# Reading a nanobody interface: exodeoxyribonuclease 7 small subunit

The target is the exodeoxyribonuclease 7 small subunit from Actinomycetes: MTPSSKDAPSTAQRAASYESARDELAEVVARLEAGGLSLDESLTLWERGEKLAAICTRFLDGARERVEQALRTAPDSGAADAGGDEPEA

The starting nanobody, numbered sequentially rather than by an antibody scheme: EVQLVESGGGLVQAGGSLRLSCAASGFTFREVKMGWYRQAPGKQRVVVASISWPGKTDYPDSVKGRFTISRDNAKNTVYLQMNSLKPEDTAVYYCAKDLVPFLDEGTHWGQGTQVTVSS

A model of the two together, with the target as the first chain:
């Protein structure tokens, strides 16, 4: 019935993955900026950096989607009849 | 074509030590982040060690100070030295390529090696 999706990360775990990827991305950039790498070494680090950046982007996109979904499912704020201005005759 | 072959698992008494090895092939080993996951029955697979270029290592608090990851680029091999083993360390241990904590996508891993720590 409910899939056992026990490999799906929690919100806290997704944030930890993002933070790890962000931190490693910073290390990759620092290493590339320090210089002294062969072309092959630089390309390997760049490819890792692109993968880490994609992880970060997906996390941010997922966070946006969750906010958008919450807004779609929270209909109560603007729908209140509130009644302050309605005359009662 | 990516192959990761773990070895060195077994049964060991609590407080003991064990060294796992991972032979890697099918990719440029030197520039790749490598690591170890473990998975106990009914639990999520979790990272217990990683090593990147330029050799930076990382460990969760549960194993920090007890586990040491290292690599030998000449042999395309990653090692996990496990000291002061506890029964809670009992799991299948997997060598992994291109890991990020809690993410499985894009990660390659081997068949695993069983580590059992008896009390």
């Amino acid at each position: 019935m409910t899939p056992s999706s026990k490999d799906a990360p929690s919100t806290a775990q997704r944030a930890a993955s993002y933070e790890s990827a962000r931190d490693e991305l910073a290390e990759v950039v620092a290493r590339l900026e320090a210089g002294g790498l062969s072309l092959d070494e630089s390309l390997t680090l760049w490819e890792r950096g692109e993968k880490l950046a994609a992880i970060c982007t997906r996390f941010l996109d997922g966070a946006r989607e969750r906010v958008e979904q919450a807004l779609r499912t929270a209909p109560d704020s603007g729908a209140a009849d509130a009644g302050g201005d309605e005359p009662e005759a | 074509e990516v192959q990761l072959v773990e070895s060195g698992g077994g049964l060991v008494q609590a407080g003991g030590s064990l060294r796992l090895s991972c032979a890697a092939s099918g990719f440029t080993f030197r520039e790749v982040k490598m690591g170890w996951y473990r998975q106990a029955p009914g639990k999520q697979r979790v990272v217990v060690a990683s090593i990147s270029w330029p050799g930076k290592t990382d460990y969760p608090d549960s194993v920090k100070g007890r586990f040491t990851i290292s690599r030998d680029n000449a042999k395309n091999t990653v090692y996990l030295q496990m000291n002061s083993l506890k029964p809670e360390d009992t799991a299948v241990y997997y060598c992994a390529k291109d890991l990020v904590p809690f993410l499985d996508e894009g990660t390659h891993w081997g068949q695993g090696t069983q580590v059992t720590v008896s009390s």

All structures and binding effects here are computed, so they are plausible guesses rather than measurements.

## Step 1: P54G

Problem: Is P54G predicted to leave the nanobody binding better or worse than the starting design?

Solution: Neither; predicted binding looks about equal. At this CDR2 position, neither proline nor the more flexible glycine keeps a lasting contact with the target. The starting design remains the template, the best design so far, on which each substitution is made.

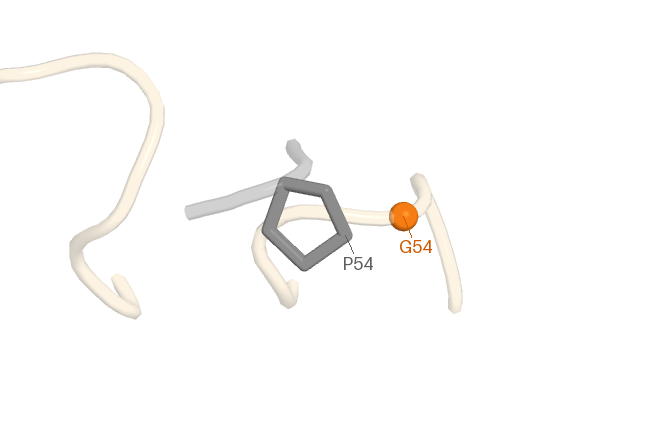
P54G, with the old residue gray and the new one orange; target residues, blue in close-ups, are too distant to appear here. Throughout, dashed lines are the polar contacts of just the one model drawn; only those that persist from model to model count as bonds in the text.

## Step 2: W53L

Problem: Up, down or flat: how does W53L move predicted binding?

Solution: Up. In CDR2, Trp53 rests against the target's Arg31 and Leu45, whereas leucine meets Val28 and Leu45. The smaller aliphatic side chain may fit this hydrophobic patch more easily. The binder's Pro54 also settles against target Glu27, and its Asp98 and Gly106 gain backbone hydrogen bonds with target Lys51. W53L joins the template.

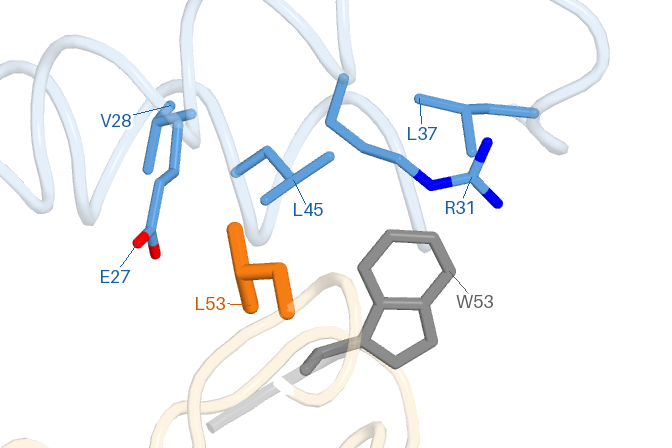
W53L among target residues Glu27, Val28, Arg31, Leu37 and Leu45.

## Step 3: F102P

Problem: Does F102P tend to improve or spoil modelled binding?

Solution: It tends to spoil it. Phe102 in CDR3 lies against the target's Gln13 and Ala16. Proline keeps both and adds Ser17, and the binder's Val100 gains contacts too. However, binder Lys33 loses a salt bridge to target Glu24, and binder Asp98 loses its packing against target Arg48 and its backbone hydrogen bond with Lys51. These losses may outweigh the gains. Phe102 stays.

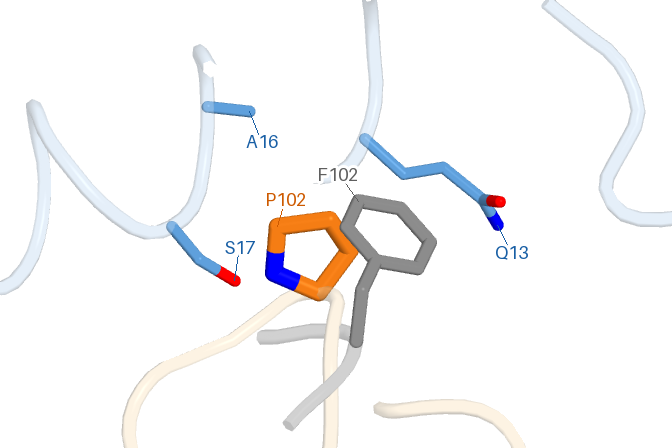
F102P beside target residues Gln13, Ala16 and Ser17.

## Step 4: E105G

Problem: Would E105G be a gain or a loss for predicted binding?

Solution: A large loss. Glu105 in CDR3 forms a salt bridge with the target's Arg58, and the glycine variant cannot be placed reliably on the target. Glycine removes the negative charge and loosens the backbone, either of which could matter. The template keeps Glu105.

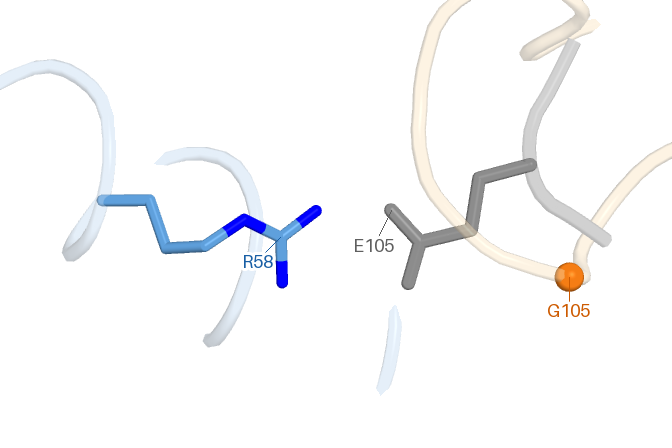
E105G overlaid on the template's pose, with target Arg58.

## Step 5: T28S

Problem: Should we expect T28S to bind better or worse than the template?

Solution: Neither; expected binding is about the same. Thr28 in CDR1 leans on the target's Glu41, while serine, a methyl group smaller, hydrogen-bonds to Asp40 instead. Elsewhere, binder Glu31 gains packing against target Arg31, but the salt bridge to target Glu24 and the backbone hydrogen bonds with Lys51 disappear. The changes seem to cancel, and Thr28 stays.

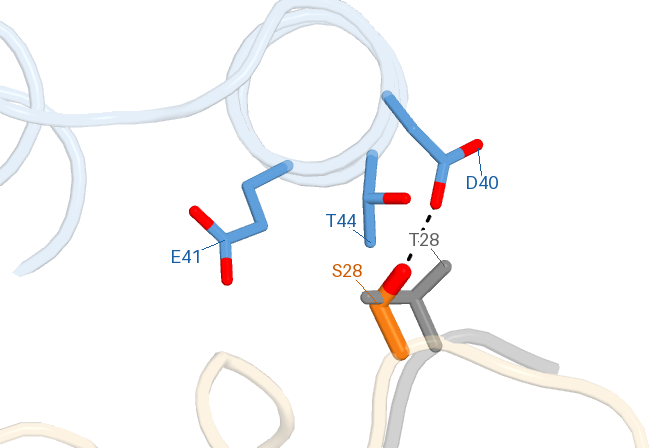
T28S near target residues Asp40, Glu41 and Thr44.

## Step 6: R30K

Problem: With R30K, is computed binding up, down or flat?

Solution: Flat. Arginine and lysine at this CDR1 position both form a salt bridge with the target's Glu41, although lysine also comes near the positively charged Arg31 of the target. Either basic side chain appears to serve. The template retains Arg30.

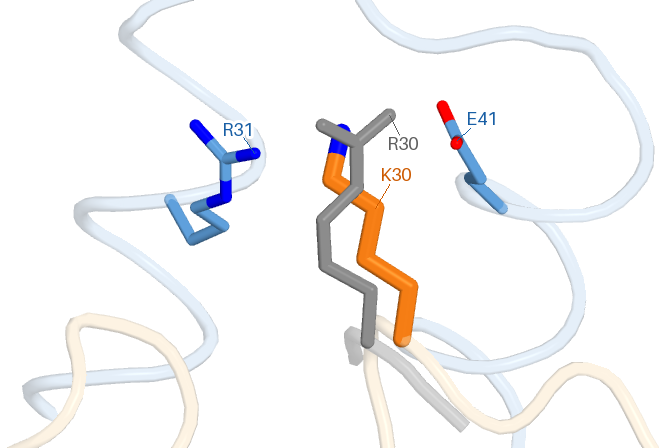
R30K with target residues Arg31 and Glu41.

## Step 7: F102V

Problem: Is F102V predicted to improve or spoil binding?

Solution: It is predicted to spoil it badly. With valine in place of the CDR3 ring that covers the target's Gln13 and Ala16, no dependable binding arrangement emerges. Valine is hydrophobic too, but perhaps too short to span that stretch of helix. Phe102 is kept.

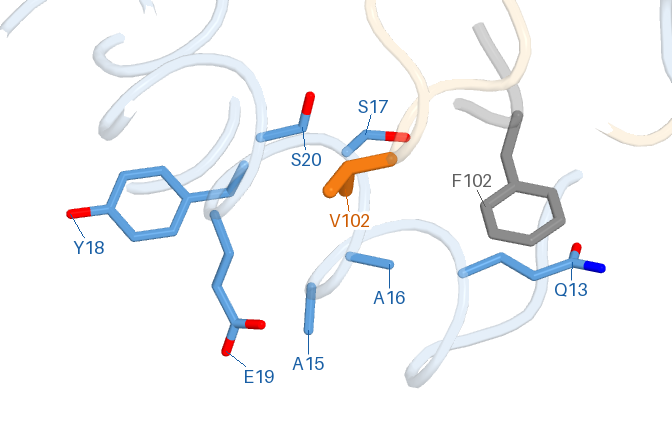
F102V overlaid on the template's pose, near target residues including Gln13, Ala16 and Ser17.

## Step 8: E31I

Problem: Would E31I be a gain or a loss for modelled binding?

Solution: A gain. Glu31 in CDR1 forms a salt bridge with the target's Arg31, but also presses against its hydrophobic Leu45 and negatively charged Glu41. Isoleucine packs against target Glu41, Thr44 and Leu45 without any charge. Less repulsion and a better nonpolar fit probably outweigh losing that salt bridge and the backbone hydrogen bonds with target Lys51, even though binder Asp98 now sits near another acid, target Glu24. The template becomes E31I/W53L.

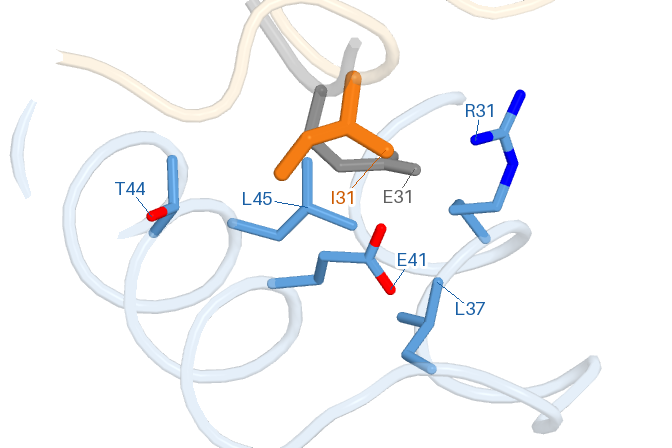
E31I among target residues Arg31, Leu37, Glu41, Thr44 and Leu45.

## Step 9: F102I

Problem: Does F102I leave predicted binding better or worse than the template's?

Solution: Far worse. Phe102 in CDR3 sits on the target's Gln13 and Ala16, while the isoleucine variant finds no convincing position. Being a carbon larger than valine is not enough, which suggests that shape matters alongside hydrophobicity. The template is unchanged.

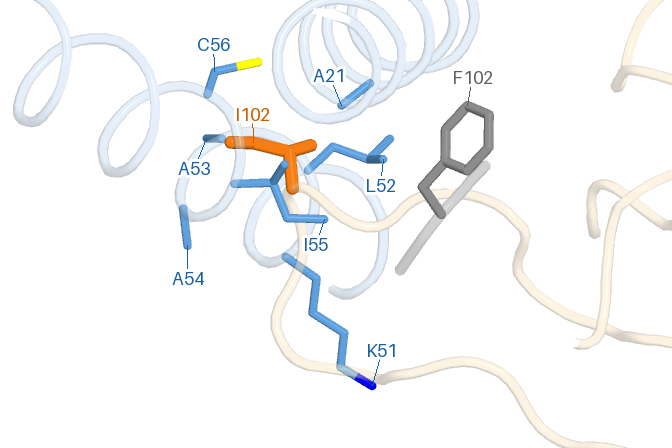
F102I overlaid on the template's pose, with target residues including Ala21, Lys51, Leu52 and Ile55.

## Step 10: V100L

Problem: Up, down or flat: what does V100L do to expected binding?

Solution: Down, sharply. Val100 in CDR3 tucks against the target's Ser17, and with leucine the nanobody's placement becomes uncertain. The longer side chain may crowd a spot where the loop runs close to the helix. Val100 stays.

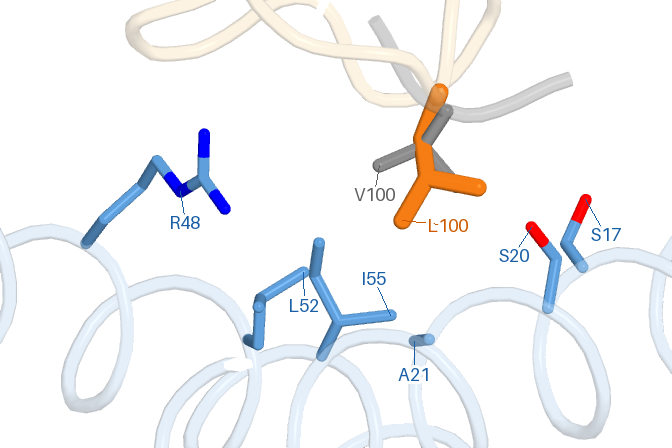
V100L with target residues Ser17, Ser20, Ala21, Arg48, Leu52 and Ile55.

## Step 11: F102L

Problem: Does F102L tend to improve or spoil computed binding?

Solution: It spoils computed binding severely. Leucine often stands in for phenylalanine, yet here a defined contact with target Gln13 and Ala16 gives way to an unreliable complex. Unlike valine and isoleucine, leucine does not branch next to the backbone, so the missing flat ring is the likelier common cause. Phe102 remains.

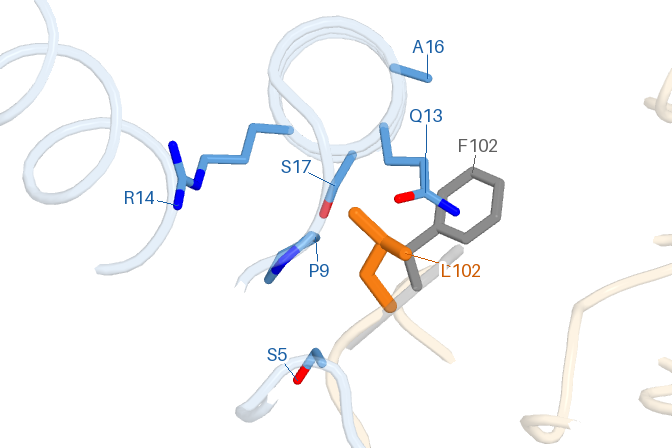
F102L near target residues including Gln13, Arg14, Ala16 and Ser17.

## Step 12: V100F

Problem: Would V100F be a predicted gain or loss for binding?

Solution: A large loss. Replacing the compact valine at the target's Ser17 with an aromatic ring leaves no well-defined docking. Together with V100L, this suggests that the position has little room for extra bulk. The template keeps Val100.

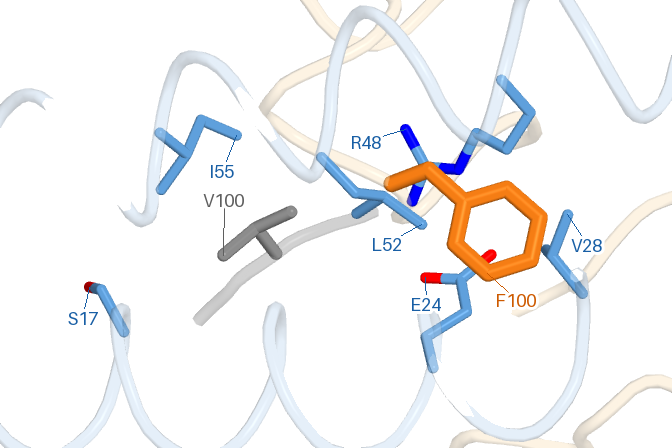
V100F overlaid on the template's pose, with target residues including Ser17, Glu24, Arg48 and Ile55.

## Step 13: T28S

Problem: With Ile31 now in the template, is T28S predicted to bind better or worse?

Solution: Far worse. The binder's Thr28 rests on target Glu41, which serine only grazes. The same substitution is about neutral in step 5, and the templates differ only by E31I, so its effect appears to depend on that CDR1 neighbor. The small change in contact does not explain so large a drop. Thr28 stays.

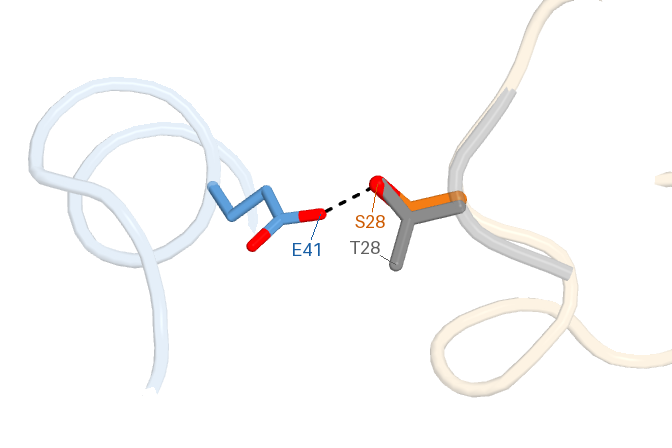
T28S beside target Glu41, with the old binder overlaid on the new pose.

## Step 14: S52R

Problem: Is modelled binding up, down or flat with S52R?

Solution: Down, by a wide margin. Ser52 in CDR2 hydrogen-bonds to the target's Glu27. Arginine could in principle pair with that acid, but the variant has no trustworthy placement. Its long side chain probably does not fit where the small serine does. Ser52 is retained.

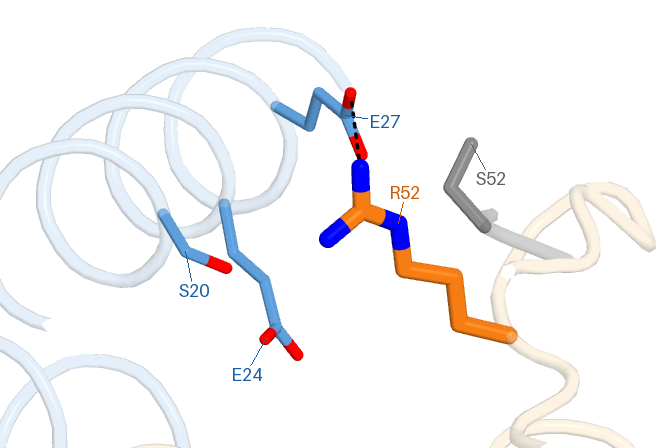
S52R with target residues Ser20, Glu24 and Glu27.

## Step 15: P54G

Problem: On the E31I/W53L template, does P54G tend to improve or spoil predicted binding?

Solution: It tends to improve it. The binder's Pro54 now lies against target Glu27, and glycine turns that contact into a backbone hydrogen bond, plausibly because it has the amide hydrogen that proline lacks. Binder Lys56 gains a salt bridge with target Asp23, while binder Leu53 lets go of target Val28. In step 1 this position has no lasting partner, which may be why the substitution makes little difference there. P54G joins the template.

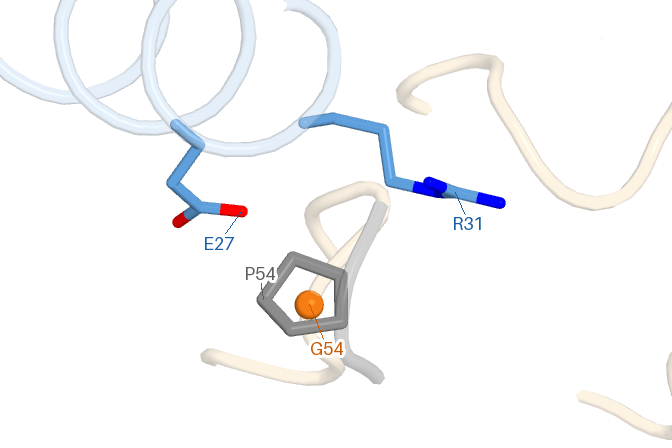
P54G beside target residues Glu27 and Arg31.

## Step 16: D98S

Problem: Would D98S be a gain or a loss for computed binding?

Solution: A large loss. Asp98 in CDR3 holds the target's Arg48 through a salt bridge, packing and a backbone hydrogen bond. Serine keeps only the hydrogen bond, and binder Glu105 also loses its salt bridge with target Arg58. These attractions seem to be worth much more than relief from the like charge of target Glu24. Asp98 stays.

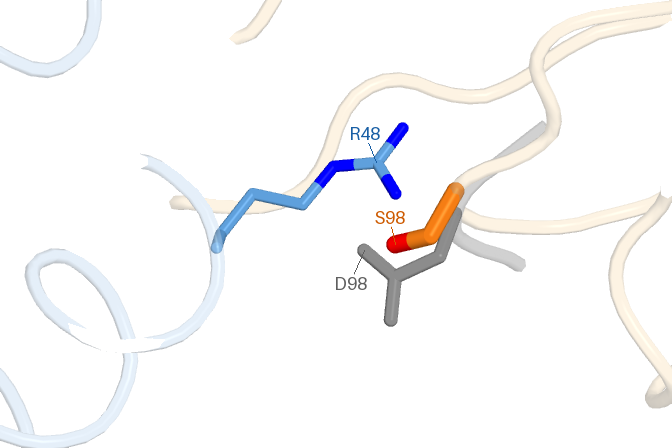
D98S with target Arg48.

## What this target wants from a binder

The best design overall, E31I/W53L/P54G, is predicted to bind far better than the start, with a confidently modelled interface: EVQLVESGGGLVQAGGSLRLSCAASGFTFRIVKMGWYRQAPGKQRVVVASISLGGKTDYPDSVKGRFTISRDNAKNTVYLQMNSLKPEDTAVYYCAKDLVPFLDEGTHWGQGTQVTVSS

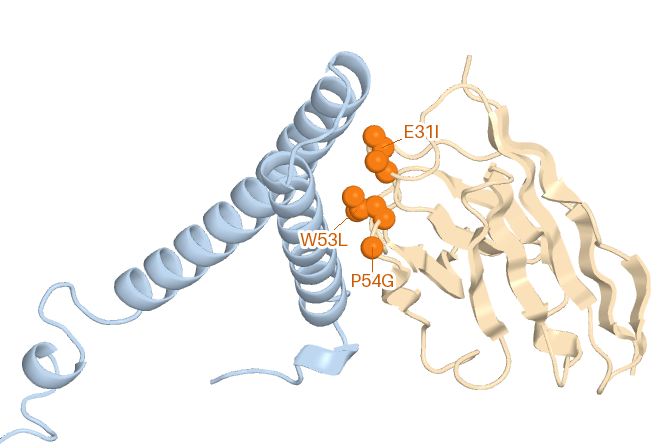
The whole final complex, with the target pale blue, the binder pale orange and the side chains that differ from the start as orange spheres.

In CDR3, the predictions favor acidic Asp98 and Glu105 opposite the target's Arg48 and Arg58, a compact Val100 against its Ser17, and an aromatic Phe102 over its Gln13 and Ala16.

In CDR1, they favor a nonpolar Ile31 against target Glu41, Thr44 and Leu45, supported by Thr28 and either arginine or lysine at position 30. In CDR2, they favor leucine over tryptophan at 53, flanked by the small Ser52 and Gly54, which hydrogen-bond to target Glu27.

They disfavor removing either of those CDR3 charges, adding bulk at binder positions 52 or 100, and trading Phe102 for proline or a branched aliphatic residue. Preferences at positions 28 and 54 depend on the rest of the binder, so a neutral substitution deserves another look once its neighbors change.